# Reading a nanobody interface on a BrnT family toxin

The target is a bacterial toxin of the BrnT family. Its binding site combines a largely hydrophobic patch of strands with neighboring helices and the C-terminal tail.

Target sequence: MKIEFDSNKSEKNSQERGLPFDNVKAFDWQTAVIIPDVRFDYPEPRLTATGFIDERLYVICFTLIAQGISVISFRKANKREVKKYEQQKSFSR

Starting nanobody sequence: QLQLVESGGGLVQAGGSMRLSCAASRNITSDLSGWHRQAPGKQRELVAKIQFIFILYADSVKGRFTISRDNTKNTVYLQMNSLKVEDTAVYYCAAYDHRPEKVYWGQGTQVTVSS

Folding the sequences together gives this model.
Amino acid sequence: MKIEFDSNKSEKNSQERGLPFDNVKAFDWQTAVIIPDVRFDYPEPRLTATGFIDERLYVICFTLIAQGISVISFRKANKREVKKYEQQKSFSR
Amino acid sequence: QLQLVESGGGLVQAGGSMRLSCAASRNITSDLSGWHRQAPGKQRELVAKIQFIFILYADSVKGRFTISRDNTKNTVYLQMNSLKVEDTAVYYCAAYDHRPEKVYWGQGTQVTVSS
Repeated sequence: MKIEFDSNKSEKNSQERGLPFDNVKAFDWQTAVIIPDVRFDYPEPRLTATGFIDERLYVICFTLIAQGISVISFRKANKREVKKYEQQKSFSR
Repeated sequence: QLQLVESGGGLVQAGGSMRLSCAASRNITSDLSGWHRQAPGKQRELVAKIQFIFILYADSVKGRFTISRDNTKNTVYLQMNSLKVEDTAVYYCAAYDHRPEKVYWGQGTQVTVSS
């Protein structure tokens, strides 16, 4: 799966959060919970994935591209997102 | 409210192939959907799931089963090749709707693999 991103956004995220977008390569998509954002008529579908890198949950906002994803944002999951992940994982087992 | 209807089950010899279909009452491209199965005396288990481009298979079916979707027909498919007696189960189509946060289930279709 191809992973694309804006290098300026990645550098800003690295400086502000310690999370360069390259770290998304270690994200566990197989057990991730993916929630589509259908609230607005975006030019491209916007999606949020909650999933693990090592033993910690992260949230990736992204769009679909022909050969993978384009990363919009990348951060640690908050308490509500961790709880929601646990509630939804029964389908994804 | 989402409705799911399975079809395509039946009797097949080991080594054979079978295709299951799951017709949804609305577009489910953005929903997590897939197939579970339950053998007699066992718990229901995930077989395959699909959401957009993301697909996952149970280890026991990797390389033999293929999940796919036809968005124009609101239909999810499970192509089952190289069938084994151990694949005998009731197969259920399922989809997760995030609003409301609820799993919807079909009624199931029997797959019986004879040796």

All structures and binding outcomes here are computed, and none is measured in a laboratory. Each step changes the nanobody's best version so far, called the baseline. Numbering is sequential along each chain and follows no antibody scheme.

## Step 1: Gln51Trp

Problem: Gln51 in CDR2 rests against the target's Ile34 and hydrogen-bonds to its backbone. Is Gln51Trp predicted to compromise binding relative to the baseline?

Solution: Yes, and Gln51 stays. The variant cannot be placed reliably on the target. Tryptophan probably sacrifices the hydrogen bond and crowds the strand.

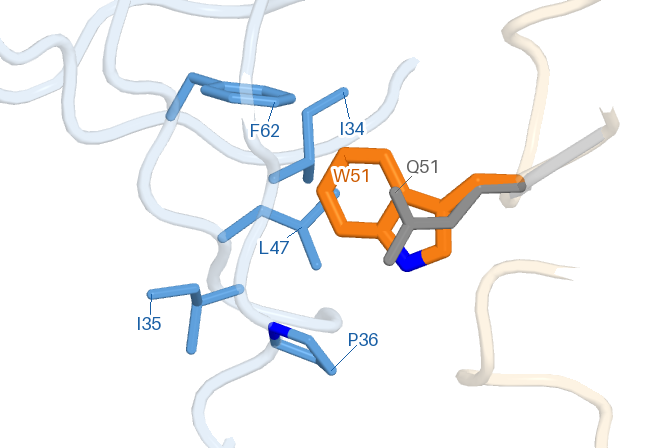
Gln51Trp laid onto the baseline's pose near target Ile34, Pro36 and Phe62, with the old side chain gray, the new one orange and target residues blue. The close-ups each come from a single predicted structure, whose polar contacts are dashed; some don't hold up in repeat predictions, and the text doesn't count them.

## Step 2: Leu56Ile and Ala94Leu

Problem: Leu56 in CDR2 touches target Gln30, and Ala94 in CDR3 touches target Phe91. Where does predicted binding stand with Leu56Ile and Ala94Leu?

Solution: Behind the baseline, so both are dropped. No dependable pose emerges, and neither change can be blamed individually.

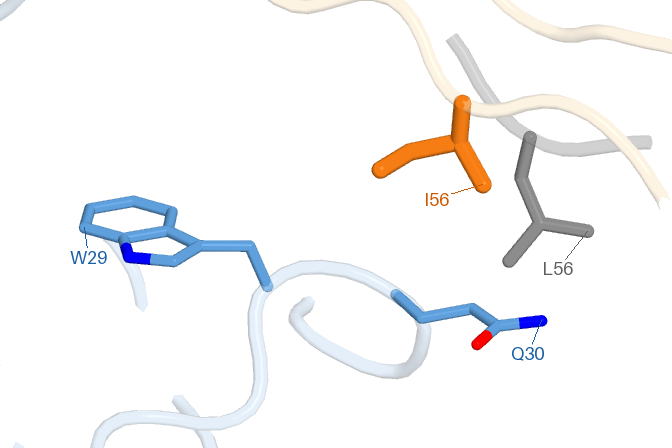
Leu56Ile beside target Trp29 and Gln30.

## Step 3: Phe54Val

Problem: Phe54 in CDR2 nestles among target Met1, Trp29, Ile34 and Phe62. True or false: Phe54Val is expected to favor binding.

Solution: False; it is expected to disfavor binding, and Phe54 stays. The variant's pose is uncertain, but valine is probably too small to fill this hydrophobic pocket.

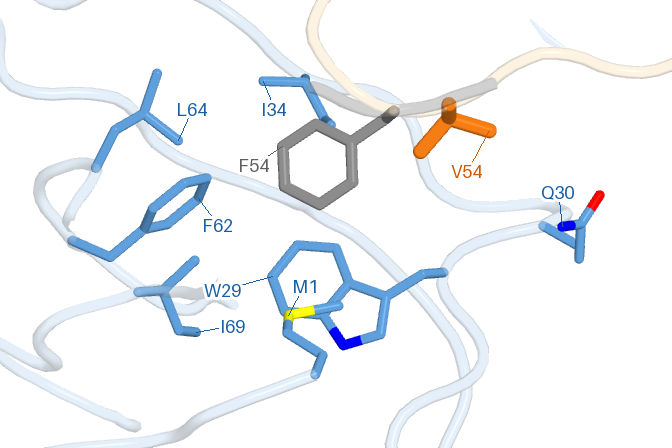
Phe54Val among target Met1, Trp29, Ile34 and Phe62.

## Step 4: Phe52Tyr and Tyr96Trp

Problem: Phe52 in CDR2 contacts target Pro36, Leu47 and Leu64, while Tyr96 in CDR3 contacts target Gln88 and Phe91. Claim: Phe52Tyr with Tyr96Trp leaves predicted binding about equal. True or false?

Solution: False; the variant is predicted to bind better and becomes the baseline. Tyr52 trades Pro36 for target Ile34, and Trp96 adds target Val33. The larger indole may help bridge strand and tail, though this step cannot divide the credit.

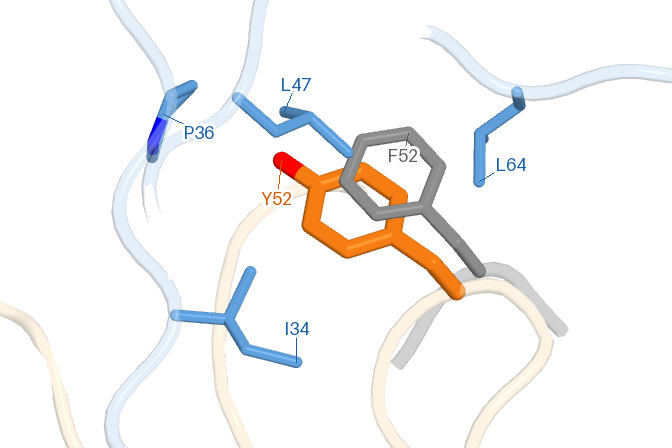
Phe52Tyr with target Ile34, Pro36, Leu47 and Leu64.

## Step 5: Ile53Thr and Leu56Ala

Problem: In CDR2, Ile53 lies against target Met1, Leu64 and Gly68, and Leu56 against target Gln30. Do Ile53Thr and Leu56Ala compromise modelled binding?

Solution: No, the pair roughly matches the baseline, which is retained. Thr53 only grazes Leu64, Ala56 still reaches Gln30, and the binder's Phe54 picks up Leu64, perhaps offsetting the lost packing.

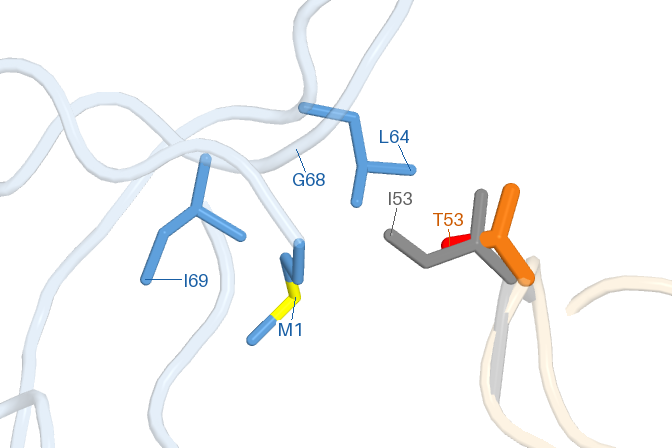
Ile53Thr near target Met1, Leu64 and Gly68.

## Step 6: Leu56Tyr

Problem: Leu56 in CDR2 leans on target Gln30. Where does Leu56Tyr stand in predicted binding?

Solution: Ahead of the baseline, and it is carried forward. Tyr56 has the same partner, so the contacts alone do not explain the gain. A flat ring may cover the glutamine more fully.

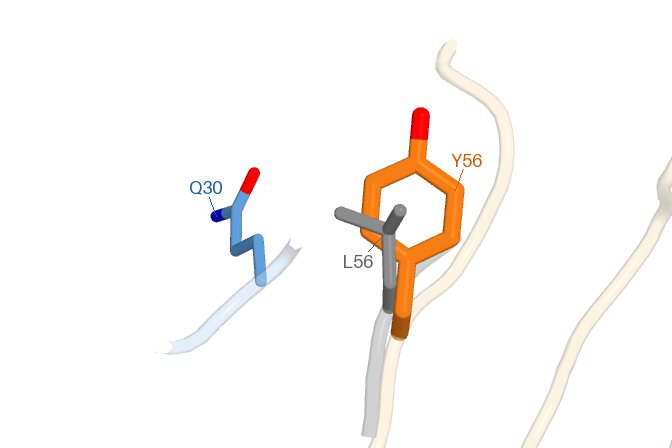
Leu56Tyr beside target Gln30.

## Step 7: Val103Thr

Problem: Val103 in CDR3 sits against target Phe91. True or false: Val103Thr is predicted to favor binding.

Solution: True, and Thr103 joins the baseline. It still touches Phe91, leaving no obvious explanation. Threonine keeps valine's branched shape while adding a hydroxyl that may suit the tail's polar backbone.

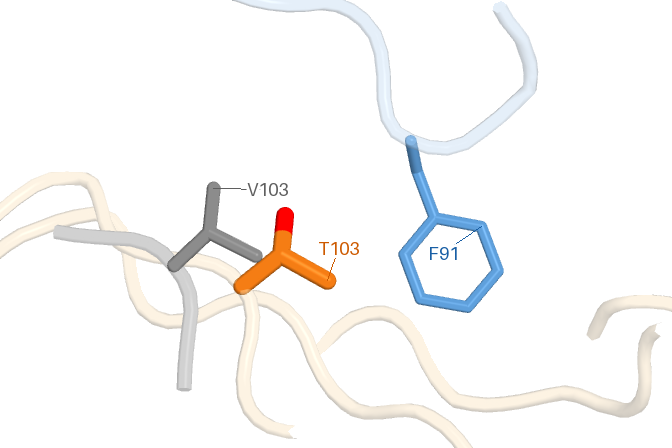
Val103Thr beside target Phe91.

## Step 8: Glu101Asp

Problem: Glu101 in CDR3 forms a salt bridge with target Lys84, and touches and hydrogen-bonds to target Gln88. Claim: Glu101Asp and the baseline have about equal computed binding. True or false?

Solution: False; computed binding improves, and Asp101 is kept. It gives up the salt bridge but contacts target Gln88 and Lys89, hydrogen-bonding to the latter's backbone. The binder's Leu32 and Trp96 gain target Ser92 and Ser90 respectively, and its Lys49 now bonds to Ser92's backbone, although two framework residues lose tail contacts. The shorter acid seems to seat the tail more favorably.

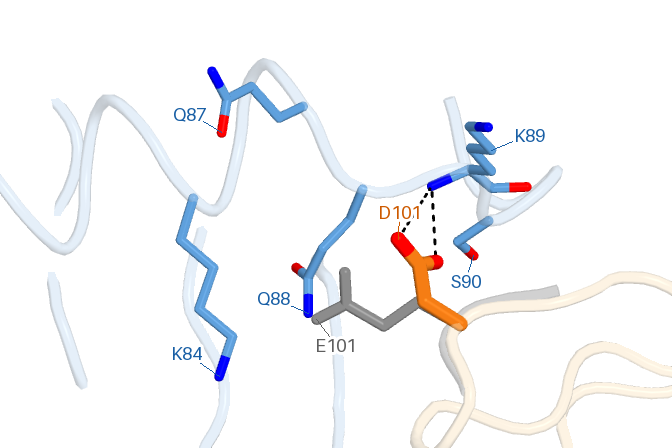
Glu101Asp with target Lys84, Gln88 and Lys89.

## Step 9: Ile53Met and Asp101His

Problem: Ile53 meets target Leu64 and Gly68, while Asp101 holds target Gln88 and Lys89. Do Ile53Met and Asp101His compromise predicted binding?

Solution: Yes, severely, and neither is kept. Met53 adds target Met1, but His101 loses Lys89, and other contacts with target Ser90 and Ser92 disappear. A loosened tail is a plausible cause, though the two changes are not separated.

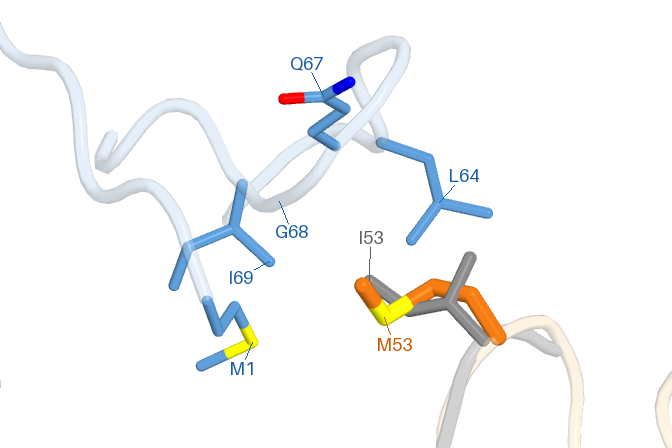
Ile53Met near target Met1, Leu64 and Gly68.

## Step 10: Tyr56His and Ala94Gln

Problem: Tyr56 covers target Gln30, and Ala94 borders target Phe91. Where do Tyr56His and Ala94Gln together leave modelled binding?

Solution: About level with the baseline, which stays. His56 adds a hydrogen bond to Gln30, and Gln94 touches Phe91, while the binder's Lys49 and Thr103 lose packing against the tail. Gains and losses may cancel.

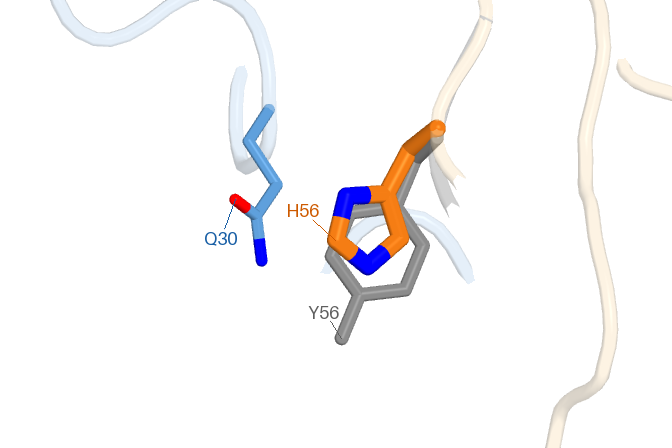
Tyr56His beside target Gln30.

## Step 11: Asp101Lys

Problem: Asp101 contacts target Gln88 and bonds to the backbone of target Lys89. True or false: Asp101Lys is expected to favor binding.

Solution: False; it is expected to disfavor binding strongly, so Asp101 remains. Lys101 merely brushes target Lys84, and contacts with target Ser92 are lost. A long, positive side chain probably suits this lysine-rich stretch poorly.

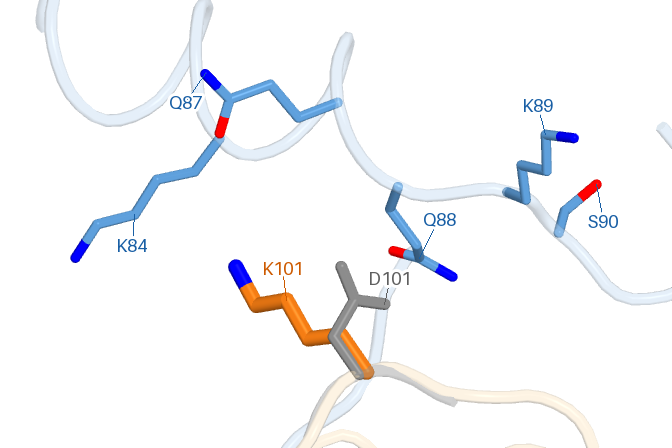
Asp101Lys with target Lys84, Gln88 and Lys89.

## Step 12: His98Tyr

Problem: His98 in CDR3 rests on target Ile35 and Pro36. Claim: His98Tyr and the baseline are predicted to bind about equally. True or false?

Solution: True, and His98 is retained. Tyr98 keeps both partners, although the binder's Trp96 loses target Gln88. Either ring appears adequate for this surface.

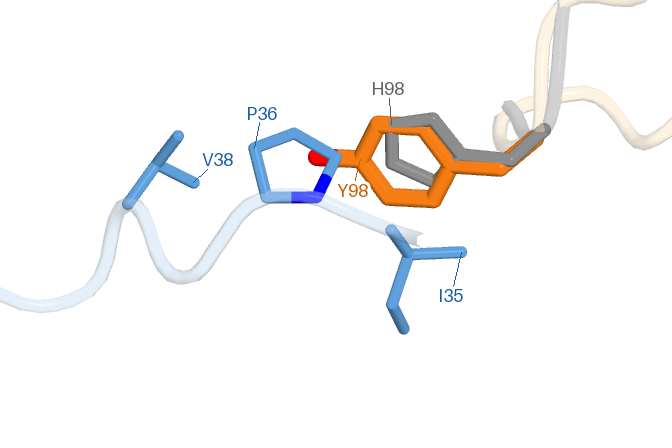
His98Tyr near target Ile35, Pro36 and Val38.

## Step 13: Ser33Met

Problem: Ser33 in the binder's CDR1 makes glancing contact with target Phe91. Does Ser33Met compromise computed binding?

Solution: No, it roughly matches the baseline and is not adopted. Methionine also only skims Phe91, so its extra length apparently adds little useful packing.

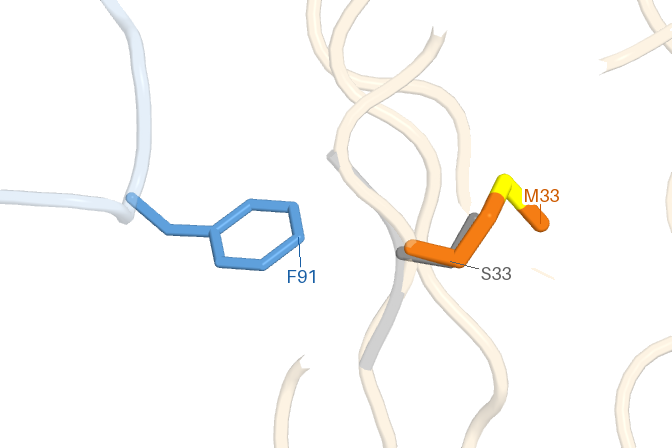
Ser33Met beside target Phe91.

## Step 14: Trp96Tyr

Problem: Trp96 in CDR3 spans target Val33, Gln88, Ser90 and Phe91. Where does Trp96Tyr stand in predicted binding?

Solution: Far behind the baseline, so Trp96 stays. Tyr96 keeps Gln88 and Phe91 but loses Val33 and Ser90, and other tail contacts rearrange. This isolates one change from step 4 and suggests that the indole's reach matters, at least in the present baseline.

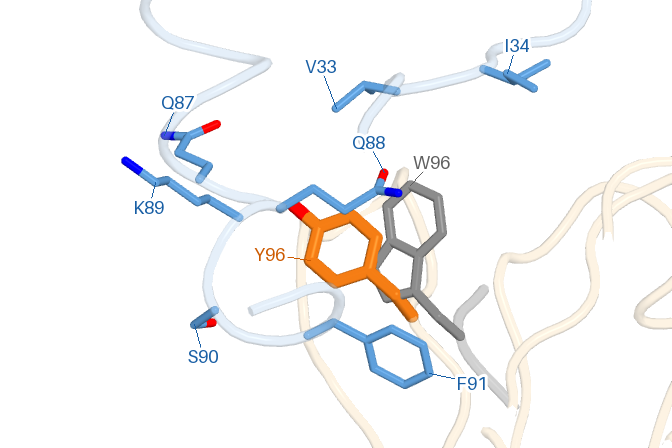
Trp96Tyr with target Val33, Gln88, Ser90 and Phe91.

## Step 15: Trp96Gln

Problem: Trp96 links target Val33 to the tail's Gln88, Ser90 and Phe91. True or false: Trp96Gln is predicted to favor binding.

Solution: False; predicted binding weakens, and the change is dropped. Gln96 touches Phe91 and hydrogen-bonds to the backbone of target Lys89. That bond may partly repay the lost packing, which would explain a smaller penalty than tyrosine's.

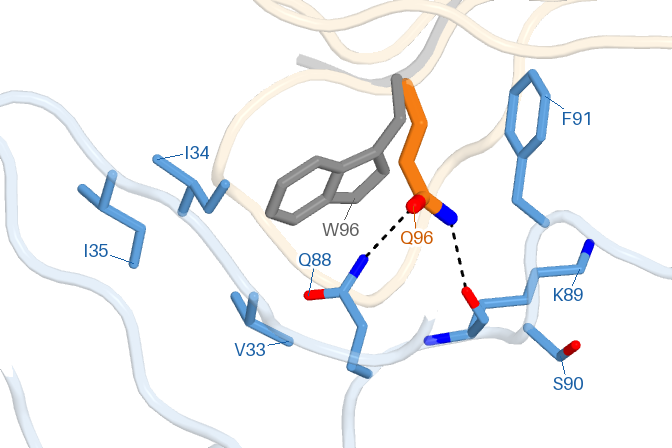
Trp96Gln with target Val33, Lys89 and Phe91.

## Step 16: Asp101Ser

Problem: Asp101 engages target Gln88 and Lys89. Claim: Asp101Ser leaves modelled binding about equal. True or false?

Solution: False; modelled binding is worse, and Asp101 stays. Ser101 hydrogen-bonds to target Gln87 instead, and several tail contacts fall away. Being small and polar seems insufficient without aspartate's charge and geometry.

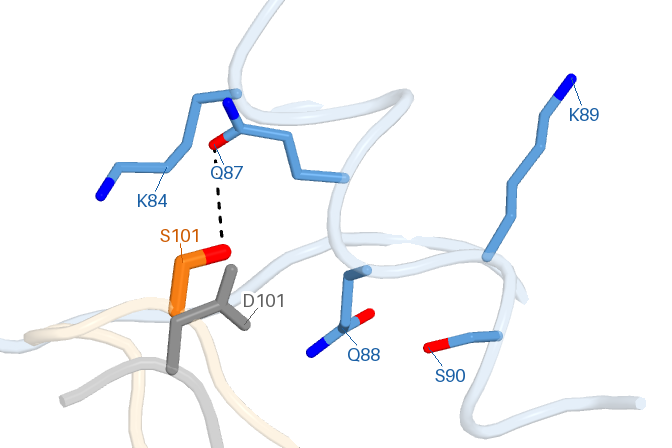
Asp101Ser with target Gln87, Gln88 and Lys89.

## The resulting design

The best design is the baseline set in step 8, carrying Phe52Tyr, Leu56Tyr, Tyr96Trp, Glu101Asp and Val103Thr. It is predicted to bind far better than the start, and its interface is modelled with confidence.

Final sequence: QLQLVESGGGLVQAGGSMRLSCAASRNITSDLSGWHRQAPGKQRELVAKIQYIFIYYADSVKGRFTISRDNTKNTVYLQMNSLKVEDTAVYYCAAWDHRPDKTYWGQGTQVTVSS

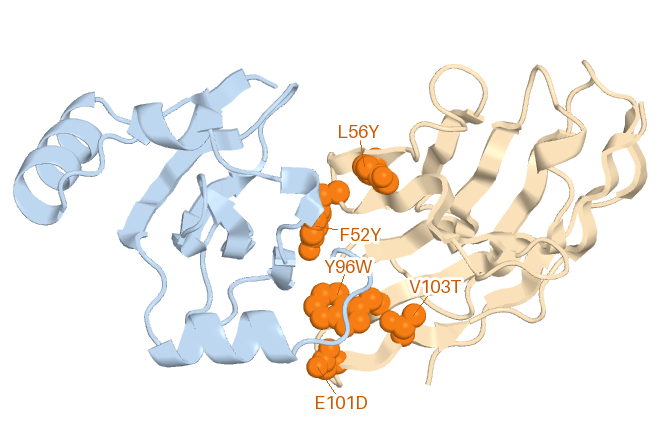
The final complex, with the target pale blue, the binder pale orange and side chains that differ from the start as orange spheres.

## What this target wants from a binder

In CDR2, the predictions favor Gln51 bonding to the backbone of target Ile34, a large hydrophobic ring at 54, and tyrosine at 56 over target Gln30. Tyr52 covers the strand patch, though its separate contribution is unknown.

In CDR3, they favor tryptophan at 96 to bridge target Val33 and the tail, the short acid aspartate at 101, and threonine at 103. In the final model, the last two both bond to the backbone of target Lys89. Binder positions 33 and 98 tolerate the alternatives tried, while 53 and 94 are tested only in pairs.

The predictions argue against tryptophan at 51, a small side chain such as valine at 54, anything smaller than the indole among the residues tried at 96, and losing the acid at 101, especially to a positive charge.